# Shaping a minibinder for Defense protein 3

The target is Defense protein 3 from Lonomia obliqua.

Target sequence: DAHGAVTLNTDGTSGAVVKVPIAGSDKNIVSAIGSVDLTDRLKVGAATAGLAIDNVNGHGASITDTHIPGFGDKLTAAGKINLIHNDNHDLTANAFATRNMPSIPLVPDFNTVGGGIDYMFKDKIGASASVAHTDLINRNDYSLGGKLNLFKTPDTSVDFNAGWKKFDTPVINSNWEPNFGFSLSKYF

Starting binder: MALSEAERDRILILVFLLARRHGIDDPADIREVYELSKDALEAYFARNGPGSSSRDLLDAIDRIVRRYRRRR

In silico complex, binder last:
């Protein structure tokens, strides 16, 4: 089942994603993924393409390439496992590894690894947390997220998203920085 | 006009590499170079956007690092 979403954030950034099944069985669906993120000036900030496989029990894996103008490309392999799925609770763990391939002079390729958890209560209220480590500058990234489903029909949803992110390196530690947005999703 | 996360990340990486290239290894000094670079480059990114030339960015930060080195 194909779906797409558009997100608008309070900082003026936006994005769109589509995921389209291209092959499948009773247990597993392979999909093509594409997305674009726009800056607050409506320029491309990132563009992603890739493939995903999703299991009927909520497990999955993907491989994607993300192009970032001015930086280069990132190749990511990711996986997820659905740990709890019942009438009230959905808990998923994920992990990823990324090869960063900058097109910036003097900057070598470098790796990021990370993982996180995602939780939904009755498809209504969600929470997430994640961490990542980037080896080039010994950087750790931390993310917390919240989601509230505002509207849902069989083929459409509208959600409010809140996020907080920080990073640490040996020389610079950021504050927690918030970001808020709304997503409109359509399922076909 | 605030720098985006992607712009700050590019500046941080370049400051790390260029500072060490010029013999600046003290974390406090690298942090100061980073803050100076963010300040100096806000107008550049506002004018040129996220797809800005990486060579221009590298040259600008290299000048900042060399100036900082001389100050010490």
């Amino acid at each position: 089942d194909a779906h797409g979403a558009v997100t608008l954030n309070t900082d003026g950034t936006s994005g769109a994603v589509v995921k389209v099944p291209i092959a499948g069985s009773d247990k597993n669906i392979v999909s093509a993924i594409g997305s674009v993120d726009l800056t607050d000036r409506l320029k491309v900030g990132a563009a992603t393409a890739g493939l995903a496989i999703d299991n009927v029990n909520g497990h999955g894996a993907s491989i994607t390439d993300t192009h970032i103008p001015g930086f280069g490309d990132k190749l990511t392999a990711a996986g997820k496992i659905n740990l709890i799925h019942n009438d009230n609770h959905d808990l998923t763990a994920n992990a990823f590894a990324t090869r960063n391939m900058p097109s910036i002079p003097l900057v070598p390729d470098f790796n990021t690894v990370g993982g996180g958890i995602d939780y939904m209560f009755k498809d209504k209220i969600g929470a997430s947390a994640s961490v990542a480590h980037t080896d080039l500058i010994n950087r750790n990234d931390y993310s917390l997220g919240g989601k509230l489903n505002l509207f849902k029909t069989p083929d459409t949803s509208v959600d409010f998203n809140a996020g907080w992110k920080k990073f640490d390196t040996p020389v610079i530690n950021s504050n927690w920085e918030p970001n808020f947005g709304f997503s409109l999703s359509k399922y076909f | 006009m605030a720098l985006s996360e992607a712009e700050r990340d590019r500046i941080l990486i370049l400051v790390f590499l260029l500072a060490r290239r010029h013999g600046i290894d003290d974390p406090a000094d690298i942090r100061e170079v980073y803050e100076l670079s963010k300040d100096a480059l806000e107008a550049y990114f506002a004018r040129n956007g996220p797809g800005s030339s990486s060579r221009d960015l590298l040259d600008a930060i290299d000048r900042i690092v060399r100036r900082y080195r001389r100050r010490r």

Every structure and binding effect described here is computed, not measured.

## Around the target's G70 and P105 loops

Problem: Binder E7 and R8 form salt bridges with target R41 and E177, and L17 rests on target V107. Binder S54 touches target I104 and hydrogen-bonds to the G70 backbone. What does E7A/R8L/L17E/S54P do?

Solution: The modelled interaction gets far weaker, with no reliable placement of the binder. Lost polar bonds and a charge beside a hydrophobic residue may both contribute. The starting sequence remains the working design.

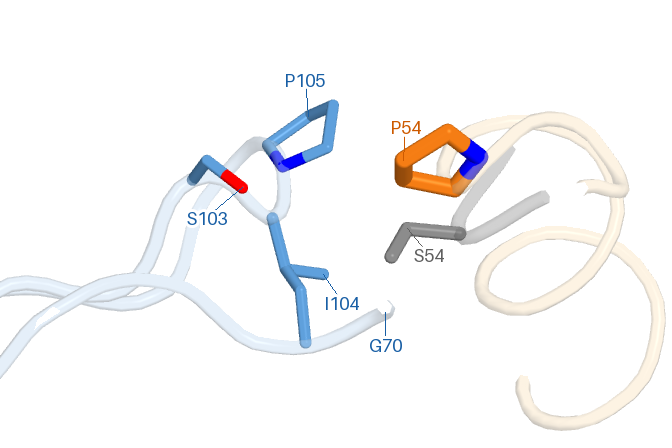
S54P near target G70, I104 and P105, with the old side chain gray, the new one orange and target residues blue. In every panel, a dashed line is a polar contact in that particular model; the description keeps to bonds found in a majority of the models.

Problem: Binder A2 has no lasting partner, while L58 in helix 3 lies against target P105 and L106. How does A2K/L58F fare?

Solution: Predicted binding is about the same, and the variant is set aside. Binder K2 stays free and F58 keeps leucine's partners, suggesting that either hydrophobic side chain fits.

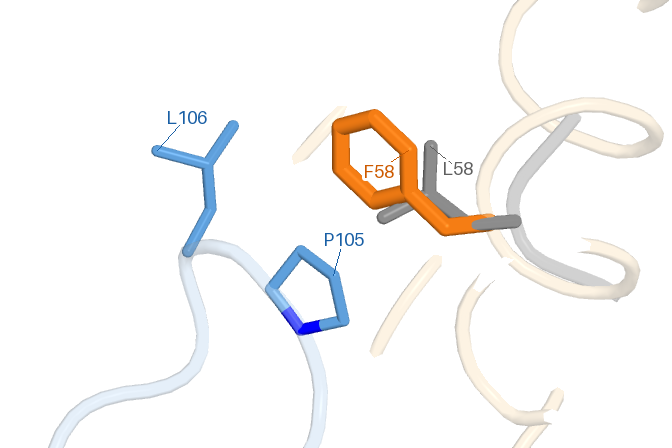
L58F beside target P105 and L106.

Problem: Binder E5 pairs with target K165, L36 has no stable contact, and S54 and L58 meet the target's G70 and P105 loops. What follows from E5Q/L36E/S54G/L58F?

Solution: Modelled binding holds level, so the working design stays. Binder Q5 loses the salt bridge, G54 only grazes the loops, and F58 preserves the packing. A new contact between binder L17 and target L136 may help offset the losses.

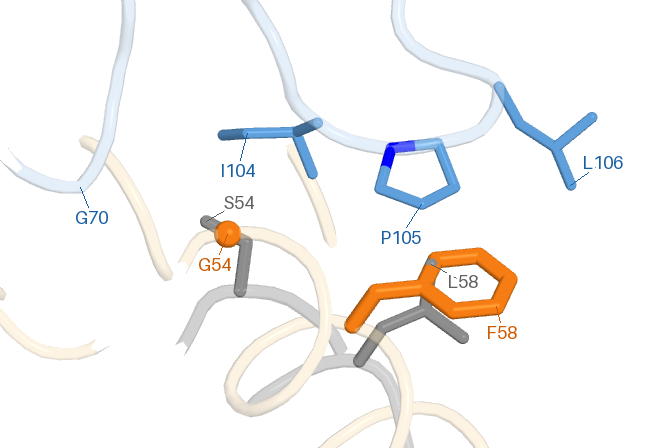
L58F and S54G with target G70, I104, P105 and L106.

Problem: Binder R8 pairs with target E177, G51 brushes target P69 and G70, S54 bonds to target G70, and L58 covers target P105 and L106. What about R8N/G51W/S54K/L58Y?

Solution: This variant is predicted to weaken binding greatly and is dropped. No dependable complex emerges, so crowding of the loops by larger side chains is only a guess.

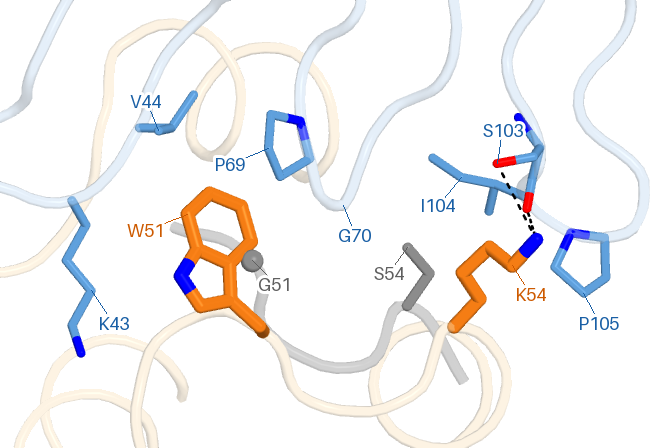
S54K and G51W near target K43, P69, G70 and I104.

Problem: Binder A2 is free, while G51 and S52 skim the target around G70. Does A2K/G51D/S52P change anything?

Solution: Predicted affinity hardly moves, and nothing is carried forward. Binder D51 gains a salt bridge with target R41, but binder R8 loses its bridge to target E177, so gains and losses may cancel.

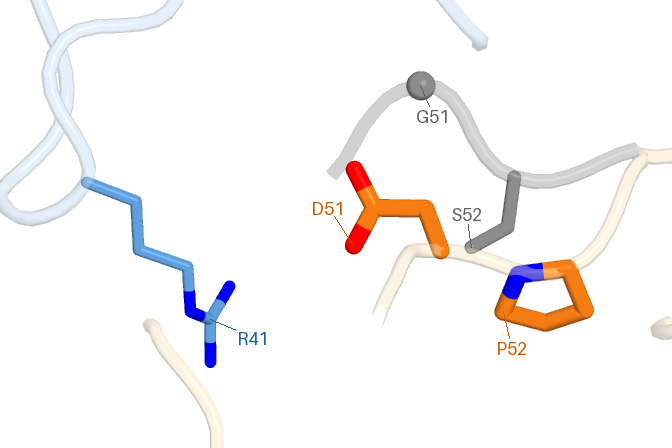
G51D and S52P with target R41, the old binder overlaid on the new pose.

## Helix 1 and the neighbouring hydrophobic surfaces

Problem: Binder R8 pairs with target E177, and I13 sits on target V107 and F110. Binder L14 and R21 touch target I104 and L106, respectively. What happens with R8K/I13K/L14M/R21Y?

Solution: Modelled binding falls sharply, and the variant is discarded. The binder has no convincing placement. Burying lysine's charge at position 13 is a plausible cost, though the other substitutions may share responsibility.

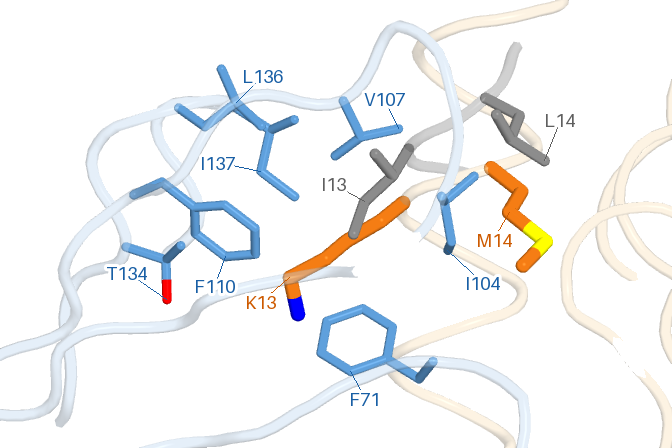
I13K and L14M among target F71, I104, V107 and F110.

Problem: Binder F16 leans on target I137, A2 is free, S54 bonds to target G70, and L58 meets target P105 and L106. How does A2K/F16I/S54G/L58F compare?

Solution: The modelled interaction gets stronger, and this becomes the working design. Binder I16 reaches target V171 as well as I137, F58 retains the packing, and K2 and G54 make only glancing contact. Branched isoleucine may suit this hydrophobic patch. The other substitutions appeared in neutral variants, which points toward F16I without isolating it.

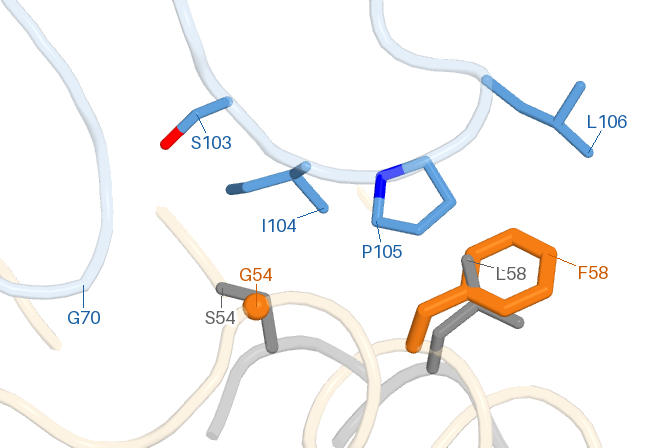
S54G and L58F beside target G70, I104, P105 and L106.

Problem: Binder M1 touches target R41, I16 spans target I137 and V171, P27 meets target V171, and R55 meets target P105. What does M1W/I16M/P27W/R55W bring?

Solution: Predicted binding is much weaker, leaving the working design in place. The bulky tryptophans may not fit, but there is no trustworthy structure to check.

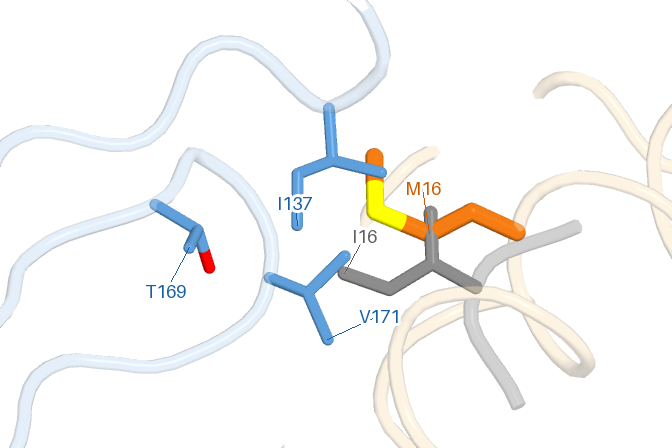
I16M near target I137, T169 and V171.

Problem: Binder M1 rests on target R41, and D9 forms a salt bridge with target R139. What is the effect of M1Y/D9Q?

Solution: The pair is predicted to weaken binding and is not kept. Binder Y1 contacts target T39 and D40, while Q9 hydrogen-bonds to target T134 and still touches R139. A neutral amide may be a poor replacement for the charge pair, although M1Y could also matter.

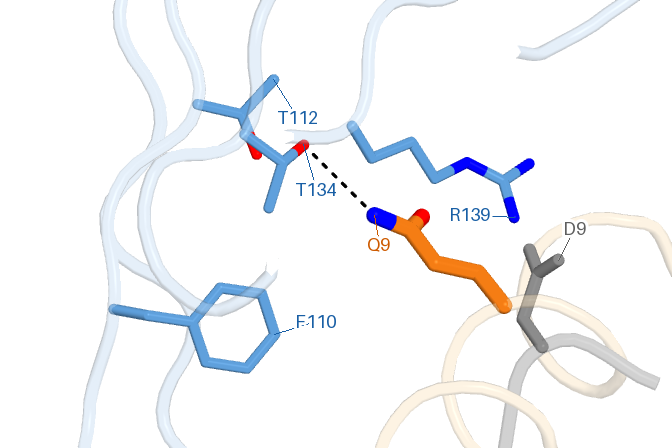
D9Q with target F110, T112, T134 and R139.

## The binder's loop before helix 3 and the target's F167 patch

Problem: Binder R31 hydrogen-bonds to the backbone of target V171, G51 and G54 lightly touch target G70, and R55 lies on target P105. Where does R31V/G51Y/G54W/R55Y lead?

Solution: The modelled interaction gets far weaker, and the variant is rejected. The binder shifts, setting W54 against target F71, I104 and V107 and Y55 against target I104. Binder V31 cannot make arginine's hydrogen bond, and E5 parts from target K165. The new aromatic packing apparently fails to repay such losses.

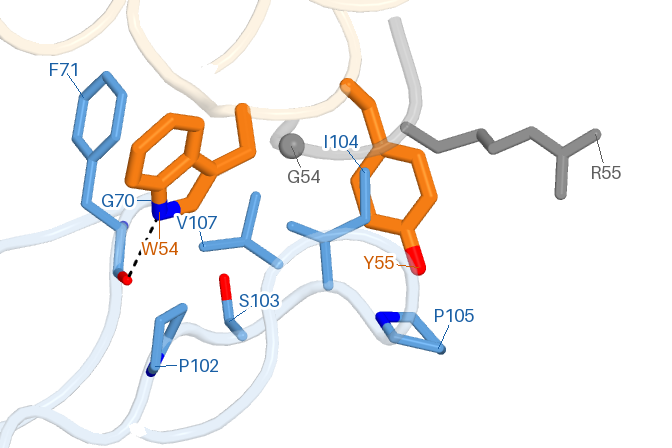
G54W and R55Y among target G70, F71, I104 and V107.

Problem: Binder A6 has no regular partner, L12 contacts target I137, F167 and I172, and G51 grazes target P69 and G70. What does A6P/L12V/G51D do?

Solution: Predicted binding strengthens slightly, and all three substitutions join the working design. Binder P6 brushes target I68, V12 keeps target F167 and I172, and D51 settles on target P69. The smaller valine may make room for binder I16, which now also reaches target T169 and I172.

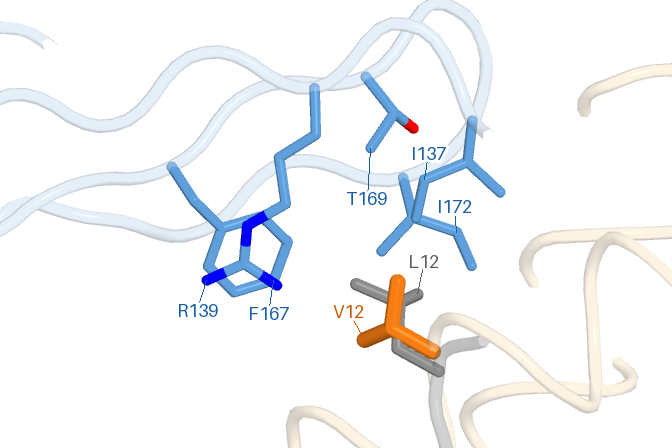
L12V beside target I137, F167, T169 and I172.

Problem: Neither S4 nor A60 of the binder consistently touches the target. How does S4T/A60L turn out?

Solution: Computed binding is essentially unchanged, as is the working design. Binder T4 picks up target T39 while L60 remains unengaged, suggesting that an extra peripheral contact need not help.

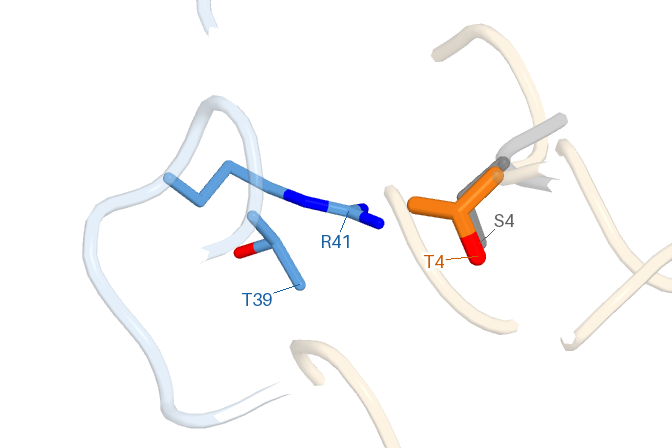
S4T near target T39 and R41.

Problem: Binder E5 pairs with target K165, V12 touches target F167 and I172, I16 spans target I137, T169, V171 and I172, and S52 skims target G70. What about E5Q/V12L/I16L/S52V?

Solution: The modelled interaction stays comparable, and the variant is passed over. Binder Q5 gives up the salt bridge, and V52 remains marginal. Binder L16 keeps only target I137, which L12 now reaches too, perhaps in compensation.

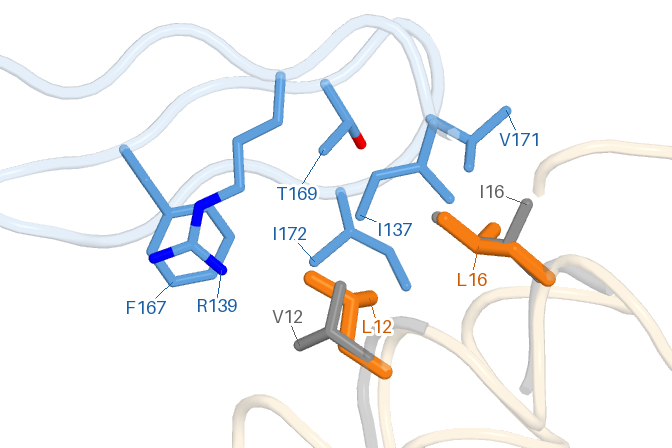
V12L and I16L with target I137, F167, V171 and I172.

Problem: Binder R10 bonds to target G70 and lies along F71 and I104. Binder V12 meets target F167 and I172, P50 meets target T39 and K43, and G54 grazes target G70 and I104. What comes of R10E/V12W/P50Q/G54Y?

Solution: Predicted affinity is similar, so the working design stands. The binder shifts: E10 pairs with target K74, Q50 bonds to the backbone of target V44, W12 keeps valine's partners, and Y54 lies across target F71 and I104. Bulk at position 54 thus seems tolerable in some combinations.

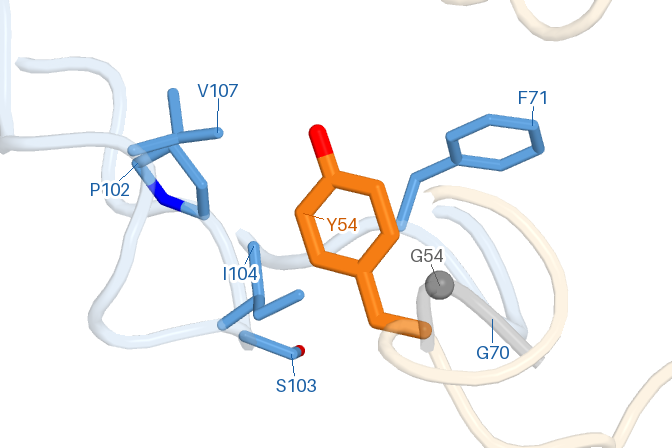
G54Y among target G70, F71, P102 and I104.

Problem: Binder R20 has no persistent contact, and D51 rests on target P69. How does R20M/D51V fare?

Solution: Binding is predicted to weaken greatly, and neither substitution is kept. Binder M20 stays free, and V51 scarcely reaches target G70. Elsewhere, binder I13 leaves target V107 and E5 approaches the like-charged target D141, so the cost may be indirect.

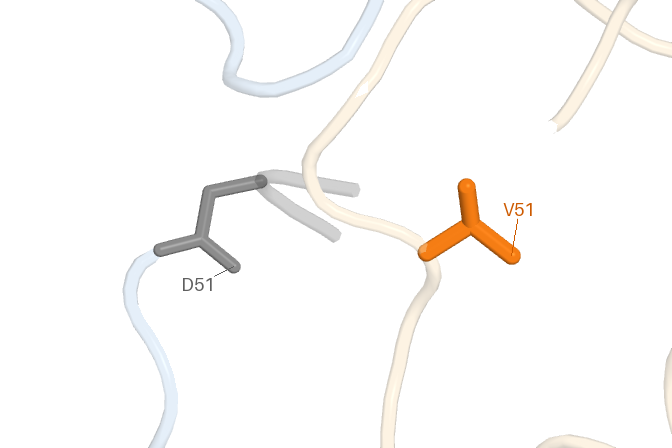
D51V, with the old binder overlaid on the new pose.

## Contacts around target V171 and F71

Problem: Binder P27 in helix 2 touches target V171, and D51 touches target P69. What does P27I/D51A do?

Solution: The pair is predicted to strengthen binding and enters the working design. Binder I27 keeps target V171, while A51 brushes target F71. Binder G54 now makes a backbone hydrogen bond with target G70 as R10 loses its own, and binder L14 and L57 gain target V107 and F71, respectively. Better seating against these loops may explain the gain, but neither substitution is tested alone.

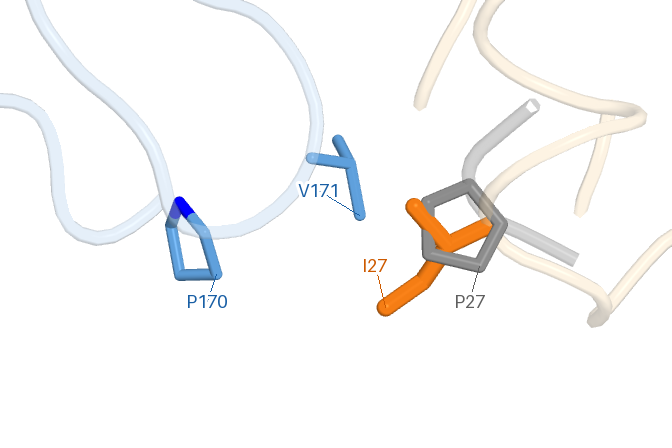
P27I beside target P170 and V171.

Problem: Binder R10 lies on target F71 and I104, V12 on target F167 and I172, and I16 on target I137, V171 and I172. What follows from R10F/V12L/I16F?

Solution: The modelled interaction gets weaker, so the variant is dropped. Binder F10 and L12 spread over more hydrophobic surface, but F16 retains only target I137. Binder I27 loses its packing and R31 its hydrogen bond at target V171, suggesting that the added bulk displaces helix 2.

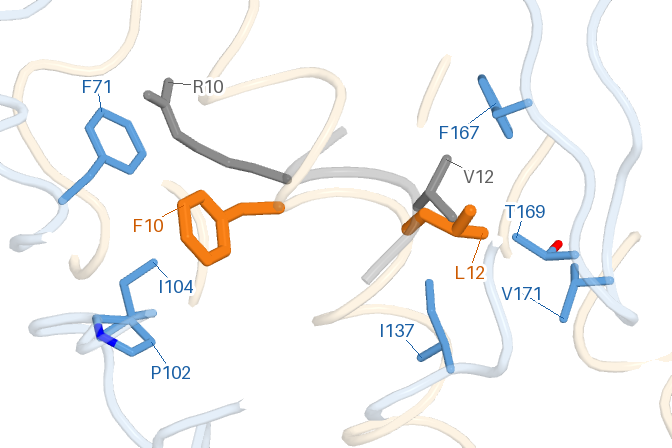
V12L and R10F with target F71, I104, I137 and V171.

Problem: Binder D25 and R69 lack steady partners, S52 skims target P69 to F71, and R55 grazes target S103 and P105. How does D25T/S52P/R55E/R69A compare?

Solution: Predicted binding declines, and the working design is retained. Binder T25 and A69 stay free, E55 touches target P105, and P52 takes over from G54 in bonding to the backbone of target G70. Binder R10 and L14 lose target I104 and V107, respectively, which may outweigh the new contacts.

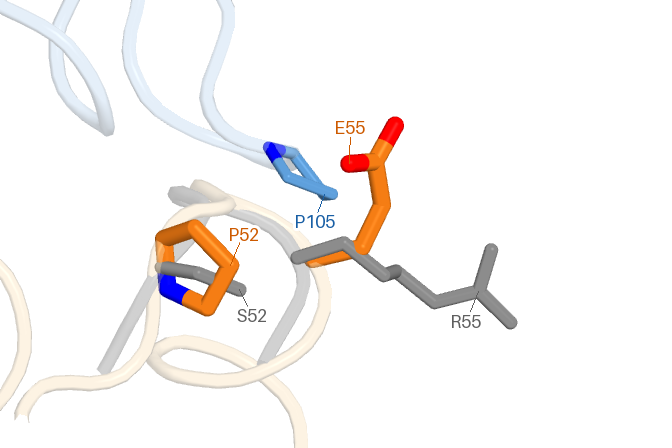
S52P and R55E with target P105.

## The interface as a whole

The best design carries A2K/A6P/L12V/F16I/P27I/G51A/S54G/L58F. It is predicted to bind far more strongly than the start, with a confidently modelled interface.

Final binder: MKLSEPERDRIVILVILLARRHGIDDIADIREVYELSKDALEAYFARNGPASSGRDLFDAIDRIVRRYRRRR

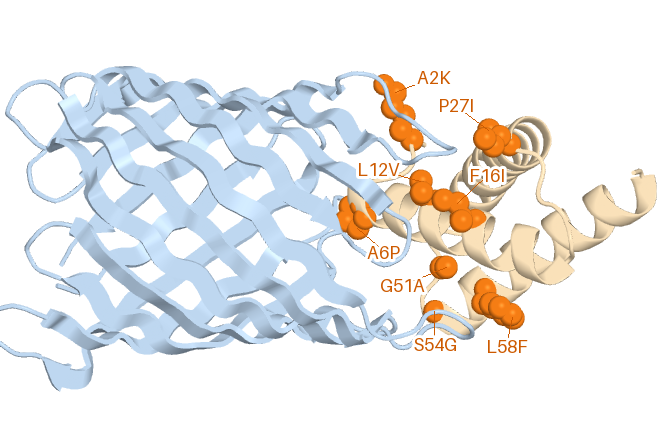
The final complex, with the target pale blue, the binder pale orange and side chains that differ from the start as orange spheres.

The predictions favor a hydrophobic face on helix 1 made of modestly sized side chains. Binder V12 and I16 together cover target I137, F167, V171 and I172, while binder I13, L14 and L17 cover target I104, L106, V107 and F110. Binder I27, R31 and Y34 support the target's V171 loop, L57 meets target F71, and leucine or phenylalanine at 58 suits target P105 and L106.

Among the charged positions, they favor keeping an acid at binder position 9 opposite target R139, whereas the salt bridges of binder E5 and R8 appear more dispensable. Small residues at binder positions 51 and 54 accompany the best result, with a backbone bond to target G70. The predictions discourage charges at 13 or 17 and, usually, several bulky additions at once. Because the substitutions come in groups, these preferences apply most safely in combination.